The target is a response regulator from an Anaerolineae bacterium.

Target sequence: MSIKLLIIDDDPSITDMLGLVLPTKGFEVFSTNAGEDGLQATQTIDPDVVVLDLMMPGLDGWNLCKKIRSFSEVPILVLSAVIEARSMTRAMEQGANDYLTKPVPLDTLVTRIQHLARQ

Starting nanobody, numbered sequentially along the chain: QVQLVESGGGLVQAGGSLRLSCAASESISSFYAMGWFRQAPGPEREFVATIIISSGNTYYRNSVKGRFTISRDNAKNTVYLQMNNMKPEDTAVYYCAAVSDSSPDIYSRRLYWGQGTQVTVSS

The predicted pose of the binder on its target:
């Protein structure tokens, strides 16, 4: 069975790259480029794991985590360039389950998603 | 610089077939994967199919499984998308894409795009 993965990142270059590569690692990949669309997609797709970025215009990733937690316990992996400990701690408090900073090795990303999907 | 050139787009009736080609300006054996995305008017660009160049393993969007086939010809540096039993919802601009950098860091990999080719399926 393939893991359903929802990627939420306002940068199309990131979602396009992951969308080309992650299917080769056994994932069924869906993506959106806005936090609001990502929130709606979390409900309609019912993914096994959500991967999201923090810095997005409109609904940012911290608030997106909080909103997802109002209706779902889906595992959330934050994948972000933000390295400040306070910002990372806030993401975990808002409901994220894991946090990876960019840049990240592909195999590390795959392993962390697979780990989250088993829980 | 790597260039990808799509061809084979056009108008087809529902139930018909088209074959898209994507010719690379250099050996495709240097790429990790090549694939196809499509963009209909209004919606975001969506993944269609990908092939790992070294192994030939293929992966598809669920809505095209059993109808579309991605393949490669290393000697011609070309990737193909055979589209059978086409439906009006397959209407889109189809883009070829390739990933050439095998760096462990996903951000160090390069993503190349073709110019796109229009596919229109009439009902």
């Amino acid at each position: 069975m393939s893991i359903k993965l929802l990627i939420i990142d306002d940068d199309p270059s990131i979602t396009d790259m992951l969308g080309l590569v992650l299917p080769t690692k056994g994932f069924e990949v869906f993506s959106t480029n806005a936090g609001e669309d990502g929130l709606q997609a979390t409900q309609t797709i019912d993914p096994d794991v959500v991967v999201l970025d923090l810095m997005m215009p409109g609904l940012d990733g911290w608030n997106l985590c909080k909103k997802i937690r109002s209706f779902s316990e889906v595992p959330i992996l934050v994948l972000s360039a933000v390295i400040e400990a306070r910002s990372m701690t806030r993401a975990m408090e808002q409901g994220a389950n894991d946090y990876l900073t960019k840049p990240v090795p592909l195999d590390t990303l795959v392993t962390r998603i697979q780990h989250l999907a088993r829980q | 610089q790597v260039q990808l050139v799509e061809s084979g787009g056009g108008l087809v009736q529902a139930g018909g077939s088209l074959r898209l080609s994507c010719a690379a300006s250099e050996s495709i054996s240097s790429f990790y994967a090549m694939g196809w995305f499509r963009q209909a008017p209004g919606p975001e660009r969506e993944f269609v199919a990908t092939i790992i160049i070294s192994s030939g393993n293929t992966y598809y969007r669920n809505s095209v499984k059993g109808r579309f086939t991605i393949s490669r010809d290393n000697a011609k540096n070309t990737v193909y998308l055979q589209m059978n039993n086409m439906k009006p919802e397959d209407t889109a601009v189809y883009y070829c894409a390739a990933v050439s950098d095998s760096s462990p860091d996903i951000y160090s990999r390069r993503l190349y795009w073709g110019q796109g080719t229009q596919v229109t399926v009439s009902s």

All structures and binding effects described here were computed, not measured.

The first trial put phenylalanine in place of Arg109 in the nanobody's CDR3, and predicted binding stayed about the same. The ring lay against the target's Met17, as the arginine had, while the binder lost hydrogen bonds to the backbone of target Thr24 and Val104. The starting design remained the reference against which mutations were judged.

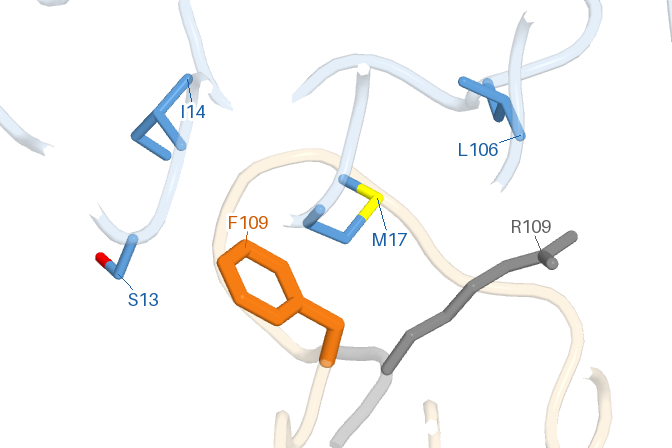
Phenylalanine (new, orange) in place of Arg109 (old, gray), with target Ser13, Ile14, Met17 and Leu106 in blue. Only one of the repeated predictions is pictured each time, with dashes for its possible hydrogen bonds; the text counts only contacts that most of the models share.

With threonine in place of Ile106, also in CDR3, the nanobody was predicted to bind more weakly. Isoleucine had nestled among the target's Met17, Leu18 and Leu106 and formed a backbone hydrogen bond with its Val104. The variant could not be placed reliably, but a smaller, polar side chain probably suited this greasy patch poorly.

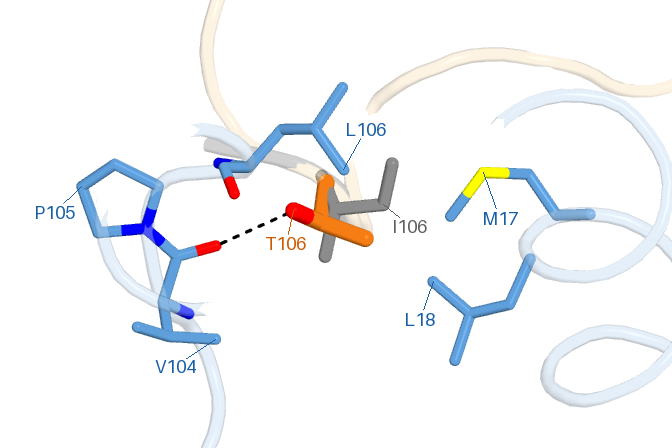
Threonine in place of Ile106, with target Met17, Leu18, Val104 and Leu106.

Phenylalanine in place of Ala33 in CDR1, together with glycine in place of Leu111 in CDR3, came out far behind in the prediction. Ala33 had only grazed the target's Leu20, whereas Leu111 had covered its Asp16 and Met17. No dependable binding arrangement emerged. Crowding at the first position, lost packing at the second, or both could have been responsible.

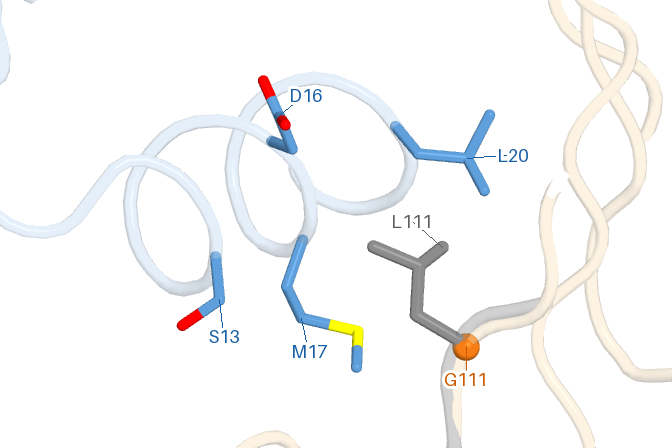
Glycine in place of Leu111, overlaid on the earlier design's pose, with target Asp16, Met17 and Leu20.

Tyrosine in place of Leu111 was expected to give a weaker binder. It kept the contact with target Met17 but not with Asp16, and the binder's Tyr32 and Tyr59 lost their hydrogen bonds to target Thr24. New framework contacts, including a salt bridge from Arg61 to the target's Glu28, did not compensate. The larger ring may have shifted how the nanobody sat.

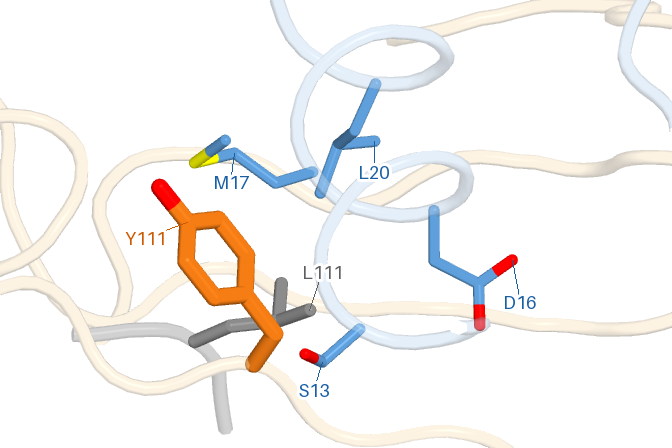
Tyrosine in place of Leu111, with target Ser13, Asp16, Met17 and Leu20.

Next came serine in place of Asp101 in CDR3, which left predicted binding essentially unchanged. Neither residue touched the target consistently. Hydrogen bonds to target Thr24 and Val104 were lost elsewhere at no evident cost, and the mutation was not kept.

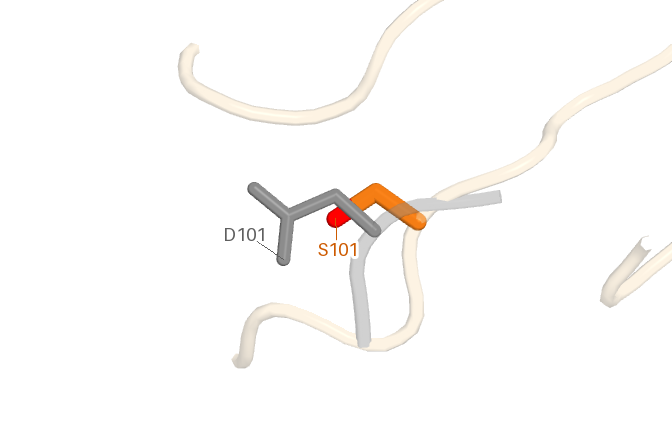
Serine in place of Asp101, with no target residue near enough to be drawn.

Serine in place of Gly35 in CDR1 was predicted to impair binding severely. The glycine had been at the very edge of contact with the target's Leu20, and the variant's position on the target was uncertain. There may have been no room for even a small side chain, either against Leu20 or within the nanobody.

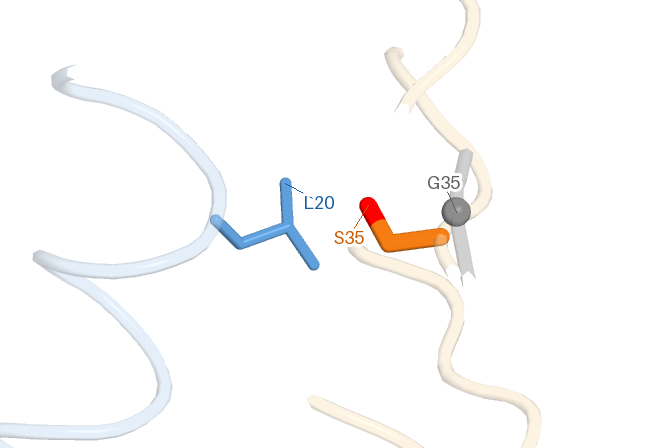
Serine in place of Gly35, with target Leu20.

Valine in place of Ile52 in CDR2 came out ahead in the prediction. Both side chains rested on the target's Thr24, but the binder's Tyr32 now reached target Val21, and its Asp105 pressed against target Val104. Removing one carbon perhaps let the surrounding loops settle closer while preserving the nonpolar contact. This variant became the reference.

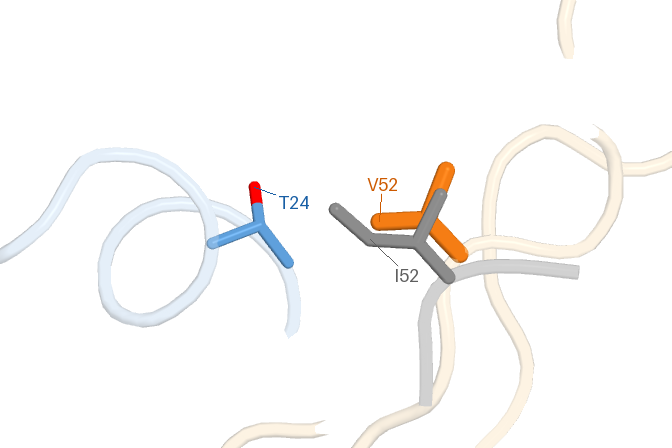
Valine in place of Ile52, with target Thr24.

The following trial combined aspartate in place of Pro104 with phenylalanine in place of Arg109, and the result was predicted to bind more tightly. Phe109 touched the target's Val21 as well as Met17. Asp104 only skimmed the target, and the backbone hydrogen bond that proline had made with target Leu106 passed to the binder's Ser103. The binder's Ile106 drew away from Met17 toward target Val104 and Leu106.

Replacing proline frees the backbone, which may have let CDR3 resettle around the ring. Phenylalanine alone had made no difference in the starting design and aspartate was not tried alone, so neither could take sole credit. Both were carried into the new reference.

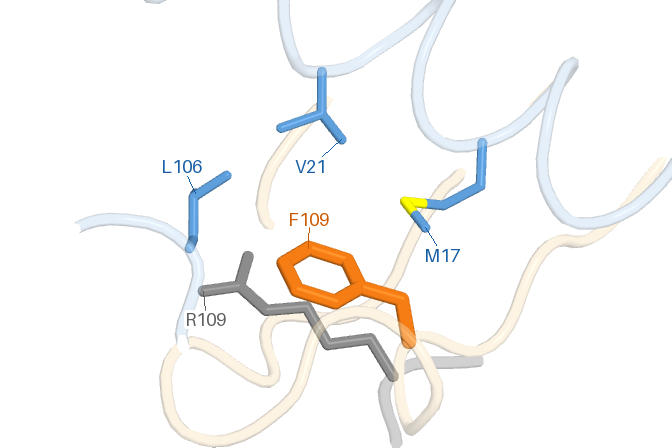
Phenylalanine in place of Arg109, with target Met17, Val21 and Leu106.

Serine in place of Asp101 was then tried on this background, where it was predicted to improve binding. The position still had no steady contact with the target. However, the backbone hydrogen bond to target Leu106 moved from the binder's Ser103 to Asp104, and Phe109 now reached Leu106 too. Since the same mutation had been neutral earlier, its effect probably depended on the altered loop, perhaps by easing repulsion from the newly introduced Asp104. The reference now included Ser101.

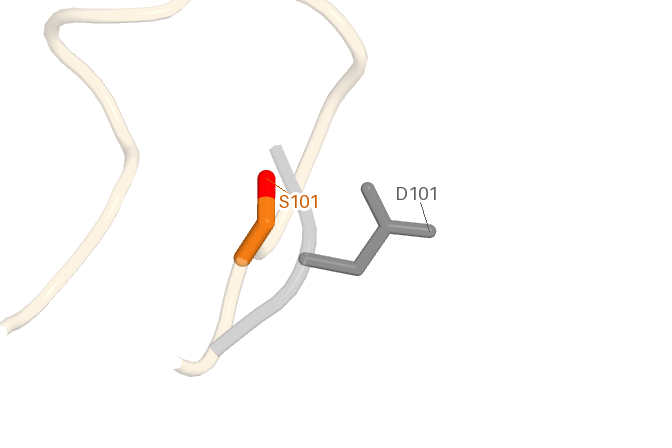
Serine in place of Asp101, with no target residue within drawing range.

With asparagine in place of Asp105 in CDR3, the nanobody was expected to be a much weaker binder. Aspartate had lain against the target's Pro103 and hydrogen-bonded to the backbone of its Val104. Asparagine merely brushed this loop, and the binder's Ile106 lost touch with target Leu109. The two side chains are nearly the same size, so the carboxylate's charge or its stronger acceptance of hydrogen bonds probably mattered.

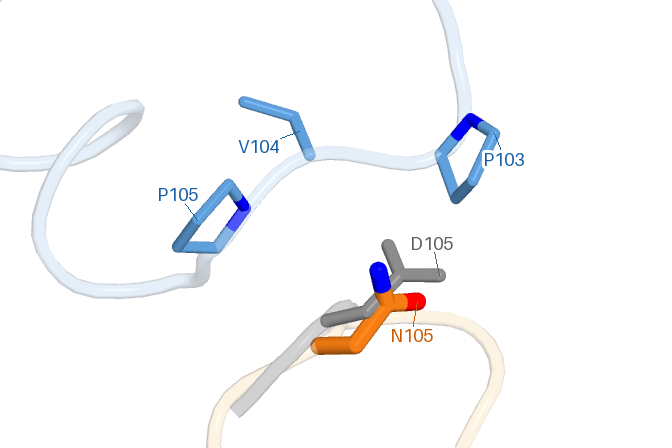
Asparagine in place of Asp105, with target Pro103, Val104 and Pro105.

Threonine in place of Val52, paired with serine in place of Ile106, fell far behind in the prediction. Thr52 hardly reached the target's Thr24. Ser106 kept contact with target Leu106 but gave up Val104 and Leu109, and the neighboring Asp105 lost its hold on the target loop. Both mutations made nonpolar contacts more polar. The earlier threonine at binder position 106 suggested that serine contributed, though the effects could not be separated.

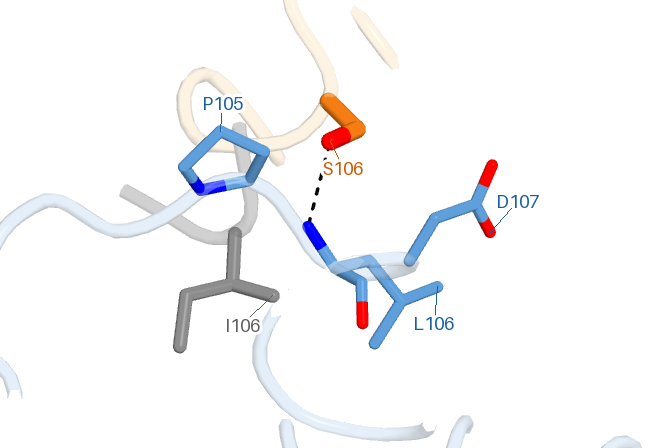
Serine in place of Ile106, with the old binder overlaid on the new pose beside target Pro105, Leu106 and Asp107.

Phenylalanine in place of both Val99 and Tyr107 in CDR3 was predicted to bind far more weakly. Phe99 met the same target residues as valine, Met17, Leu20 and Val21. Phe107 kept tyrosine's contacts with target Ile14, Lys102 and Val104 and added Met17, Leu79 and Pro103. Yet the binder's Thr50 and Tyr59 lost their hydrogen bonds to the target backbone. Extra bulk at position 99 may have pushed the surfaces apart, although the missing tyrosine hydroxyl could also have counted.

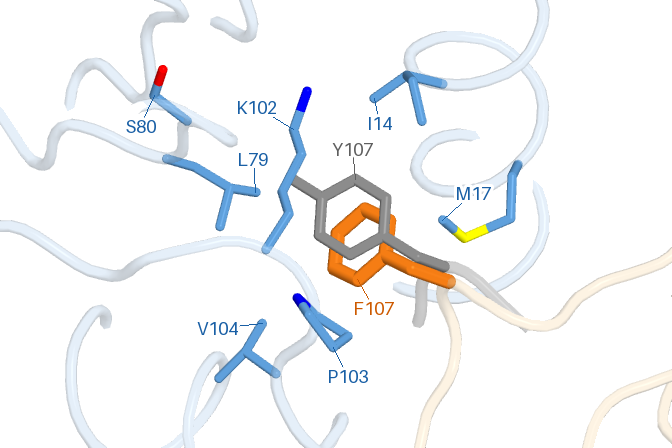
Phenylalanine in place of Tyr107, with target Ile14, Met17, Leu79, Lys102, Pro103 and Val104.

Glutamate in place of Phe109 was predicted to impair binding greatly. Of the ring's target partners, Met17, Val21 and Leu106, only Met17 remained, and the backbone hydrogen bond between the binder's Asp104 and target Leu106 disappeared. A carboxylate seemed unable to stand in for a broad ring across these nonpolar residues.

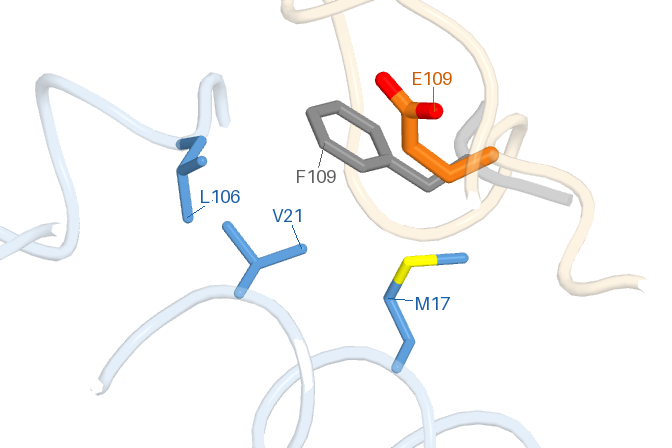
Glutamate in place of Phe109, with target Met17, Val21 and Leu106.

Histidine in place of Tyr107 came out behind in the prediction. It stayed against the target's Lys102 but no longer touched Ile14 or Val104. The smaller, more polar ring probably filled this largely hydrophobic site less well.

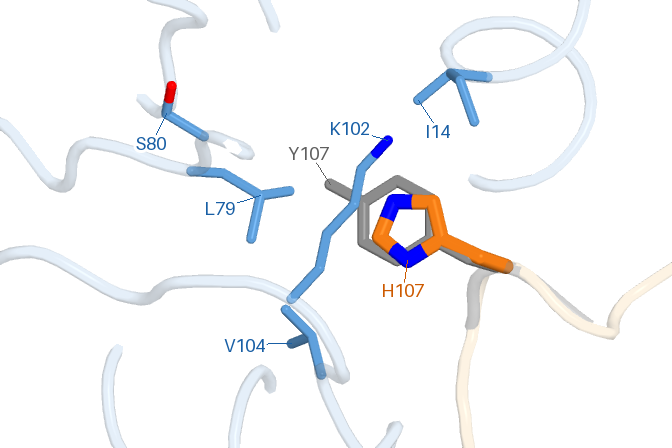
Histidine in place of Tyr107, with target Ile14, Leu79, Lys102 and Val104.

Leucine in place of Phe109 was expected to make a much weaker binder. Like glutamate, it retained target Met17 while losing Val21 and Leu106, and the binder's Tyr59 and Asp105 lost hydrogen bonds to the target backbone. Hydrophobicity alone was apparently insufficient. Leucine and glutamate are both shorter than phenylalanine and the original arginine, so reach and shape may have mattered.

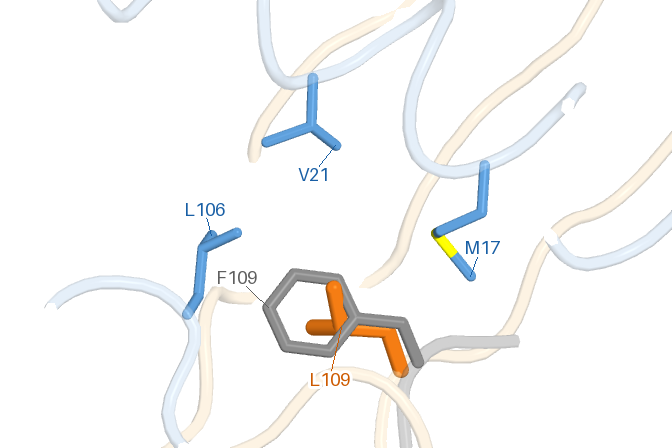
Leucine in place of Phe109, with target Met17, Val21 and Leu106.

A variant with tryptophan in place of Thr50 in CDR2 and serine in place of Val99 was predicted to bind much more weakly. Thr50 had touched the target's Leu20 and hydrogen-bonded to its backbone, while Val99 had sat among target Met17, Leu20 and Val21. The variant found no trustworthy placement. Added bulk, lost nonpolar contact or both might explain this.

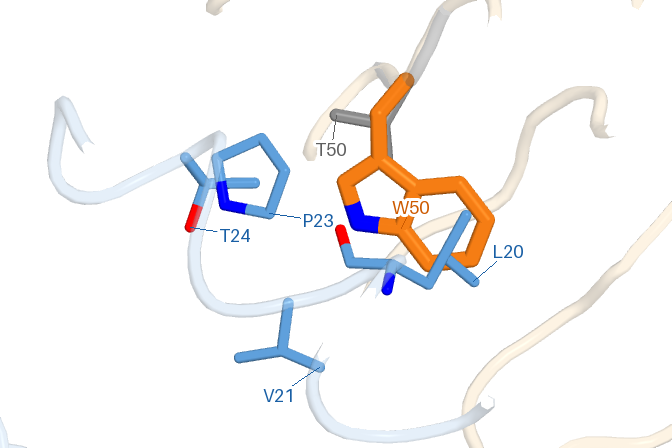
Tryptophan in place of Thr50, overlaid on the earlier design's pose, with target Leu20, Val21, Pro23 and Thr24.

Tyrosine in place of Thr50, on its own, also came out far behind in the prediction. It kept threonine's interactions with target Leu20, extended to Pro23 and Thr24, and hydrogen-bonded to the Thr24 backbone. Meanwhile, the binder's framework residues Phe47 and Glu44 lost contact with target Pro23 and Thr32, respectively. The ring may have gained its contacts by displacing its neighbors.

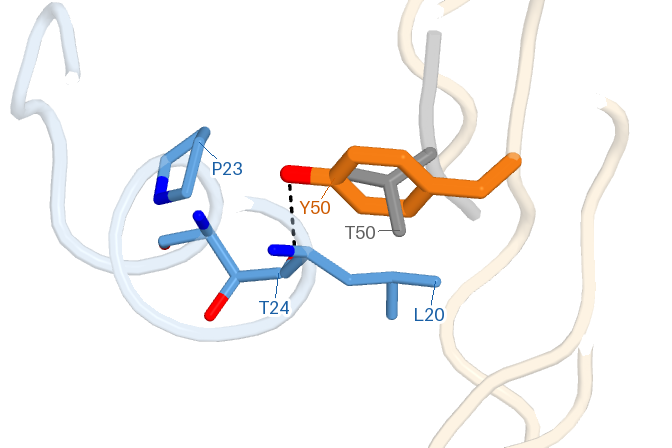
Tyrosine in place of Thr50, with target Leu20, Pro23 and Thr24.

The best design overall carried valine in place of Ile52, serine in place of Asp101, aspartate in place of Pro104 and phenylalanine in place of Arg109. It was predicted to bind far more tightly than the starting nanobody, with a confidently modelled interface.

Its sequence: QVQLVESGGGLVQAGGSLRLSCAASESISSFYAMGWFRQAPGPEREFVATIVISSGNTYYRNSVKGRFTISRDNAKNTVYLQMNNMKPEDTAVYYCAAVSSSSDDIYSFRLYWGQGTQVTVSS

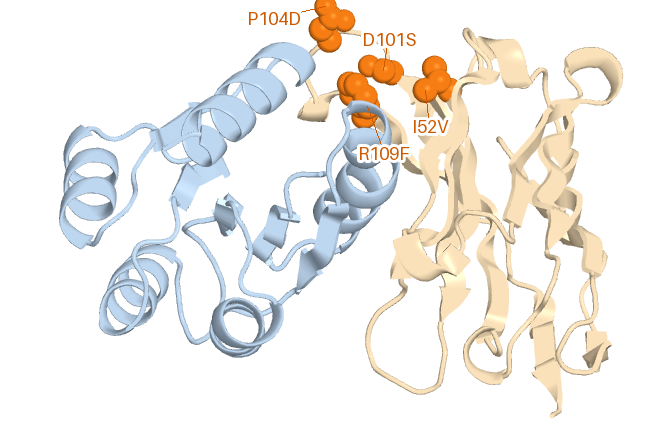
The whole final complex, with the target in pale blue, the binder in pale orange and the side chains that differ from the start as orange spheres.

For this target, the predictions favored close nonpolar contact with the helical surface from Ile14 to Thr24, together with hydrogen bonds to the backbone at Val104 and Leu106. CDR3 joined these regions. It did best with a branched hydrophobic residue at binder position 106, aspartate at 105, tyrosine at 107 and leucine at 111. Phenylalanine at 109, spanning target Met17, Val21 and Leu106, was favored in the loop that also carried Asp104 and Ser101.

Facing the target's Leu20 to Thr24, the preferred binder residues were compact: glycine at 35, threonine at 50, valine at 52 and, less certainly, valine at 99. The binder's Tyr32, Phe37, Phe47, Tyr59 and Trp113 also lined the interface but were never varied.

The predictions disfavored polar replacements at binder position 106, histidine at 107, glutamate or leucine at 109, asparagine at 105 and added bulk at 35, 50 or 111. A side chain that touched more of the target was not necessarily preferred, particularly when its neighbors lost contacts of their own.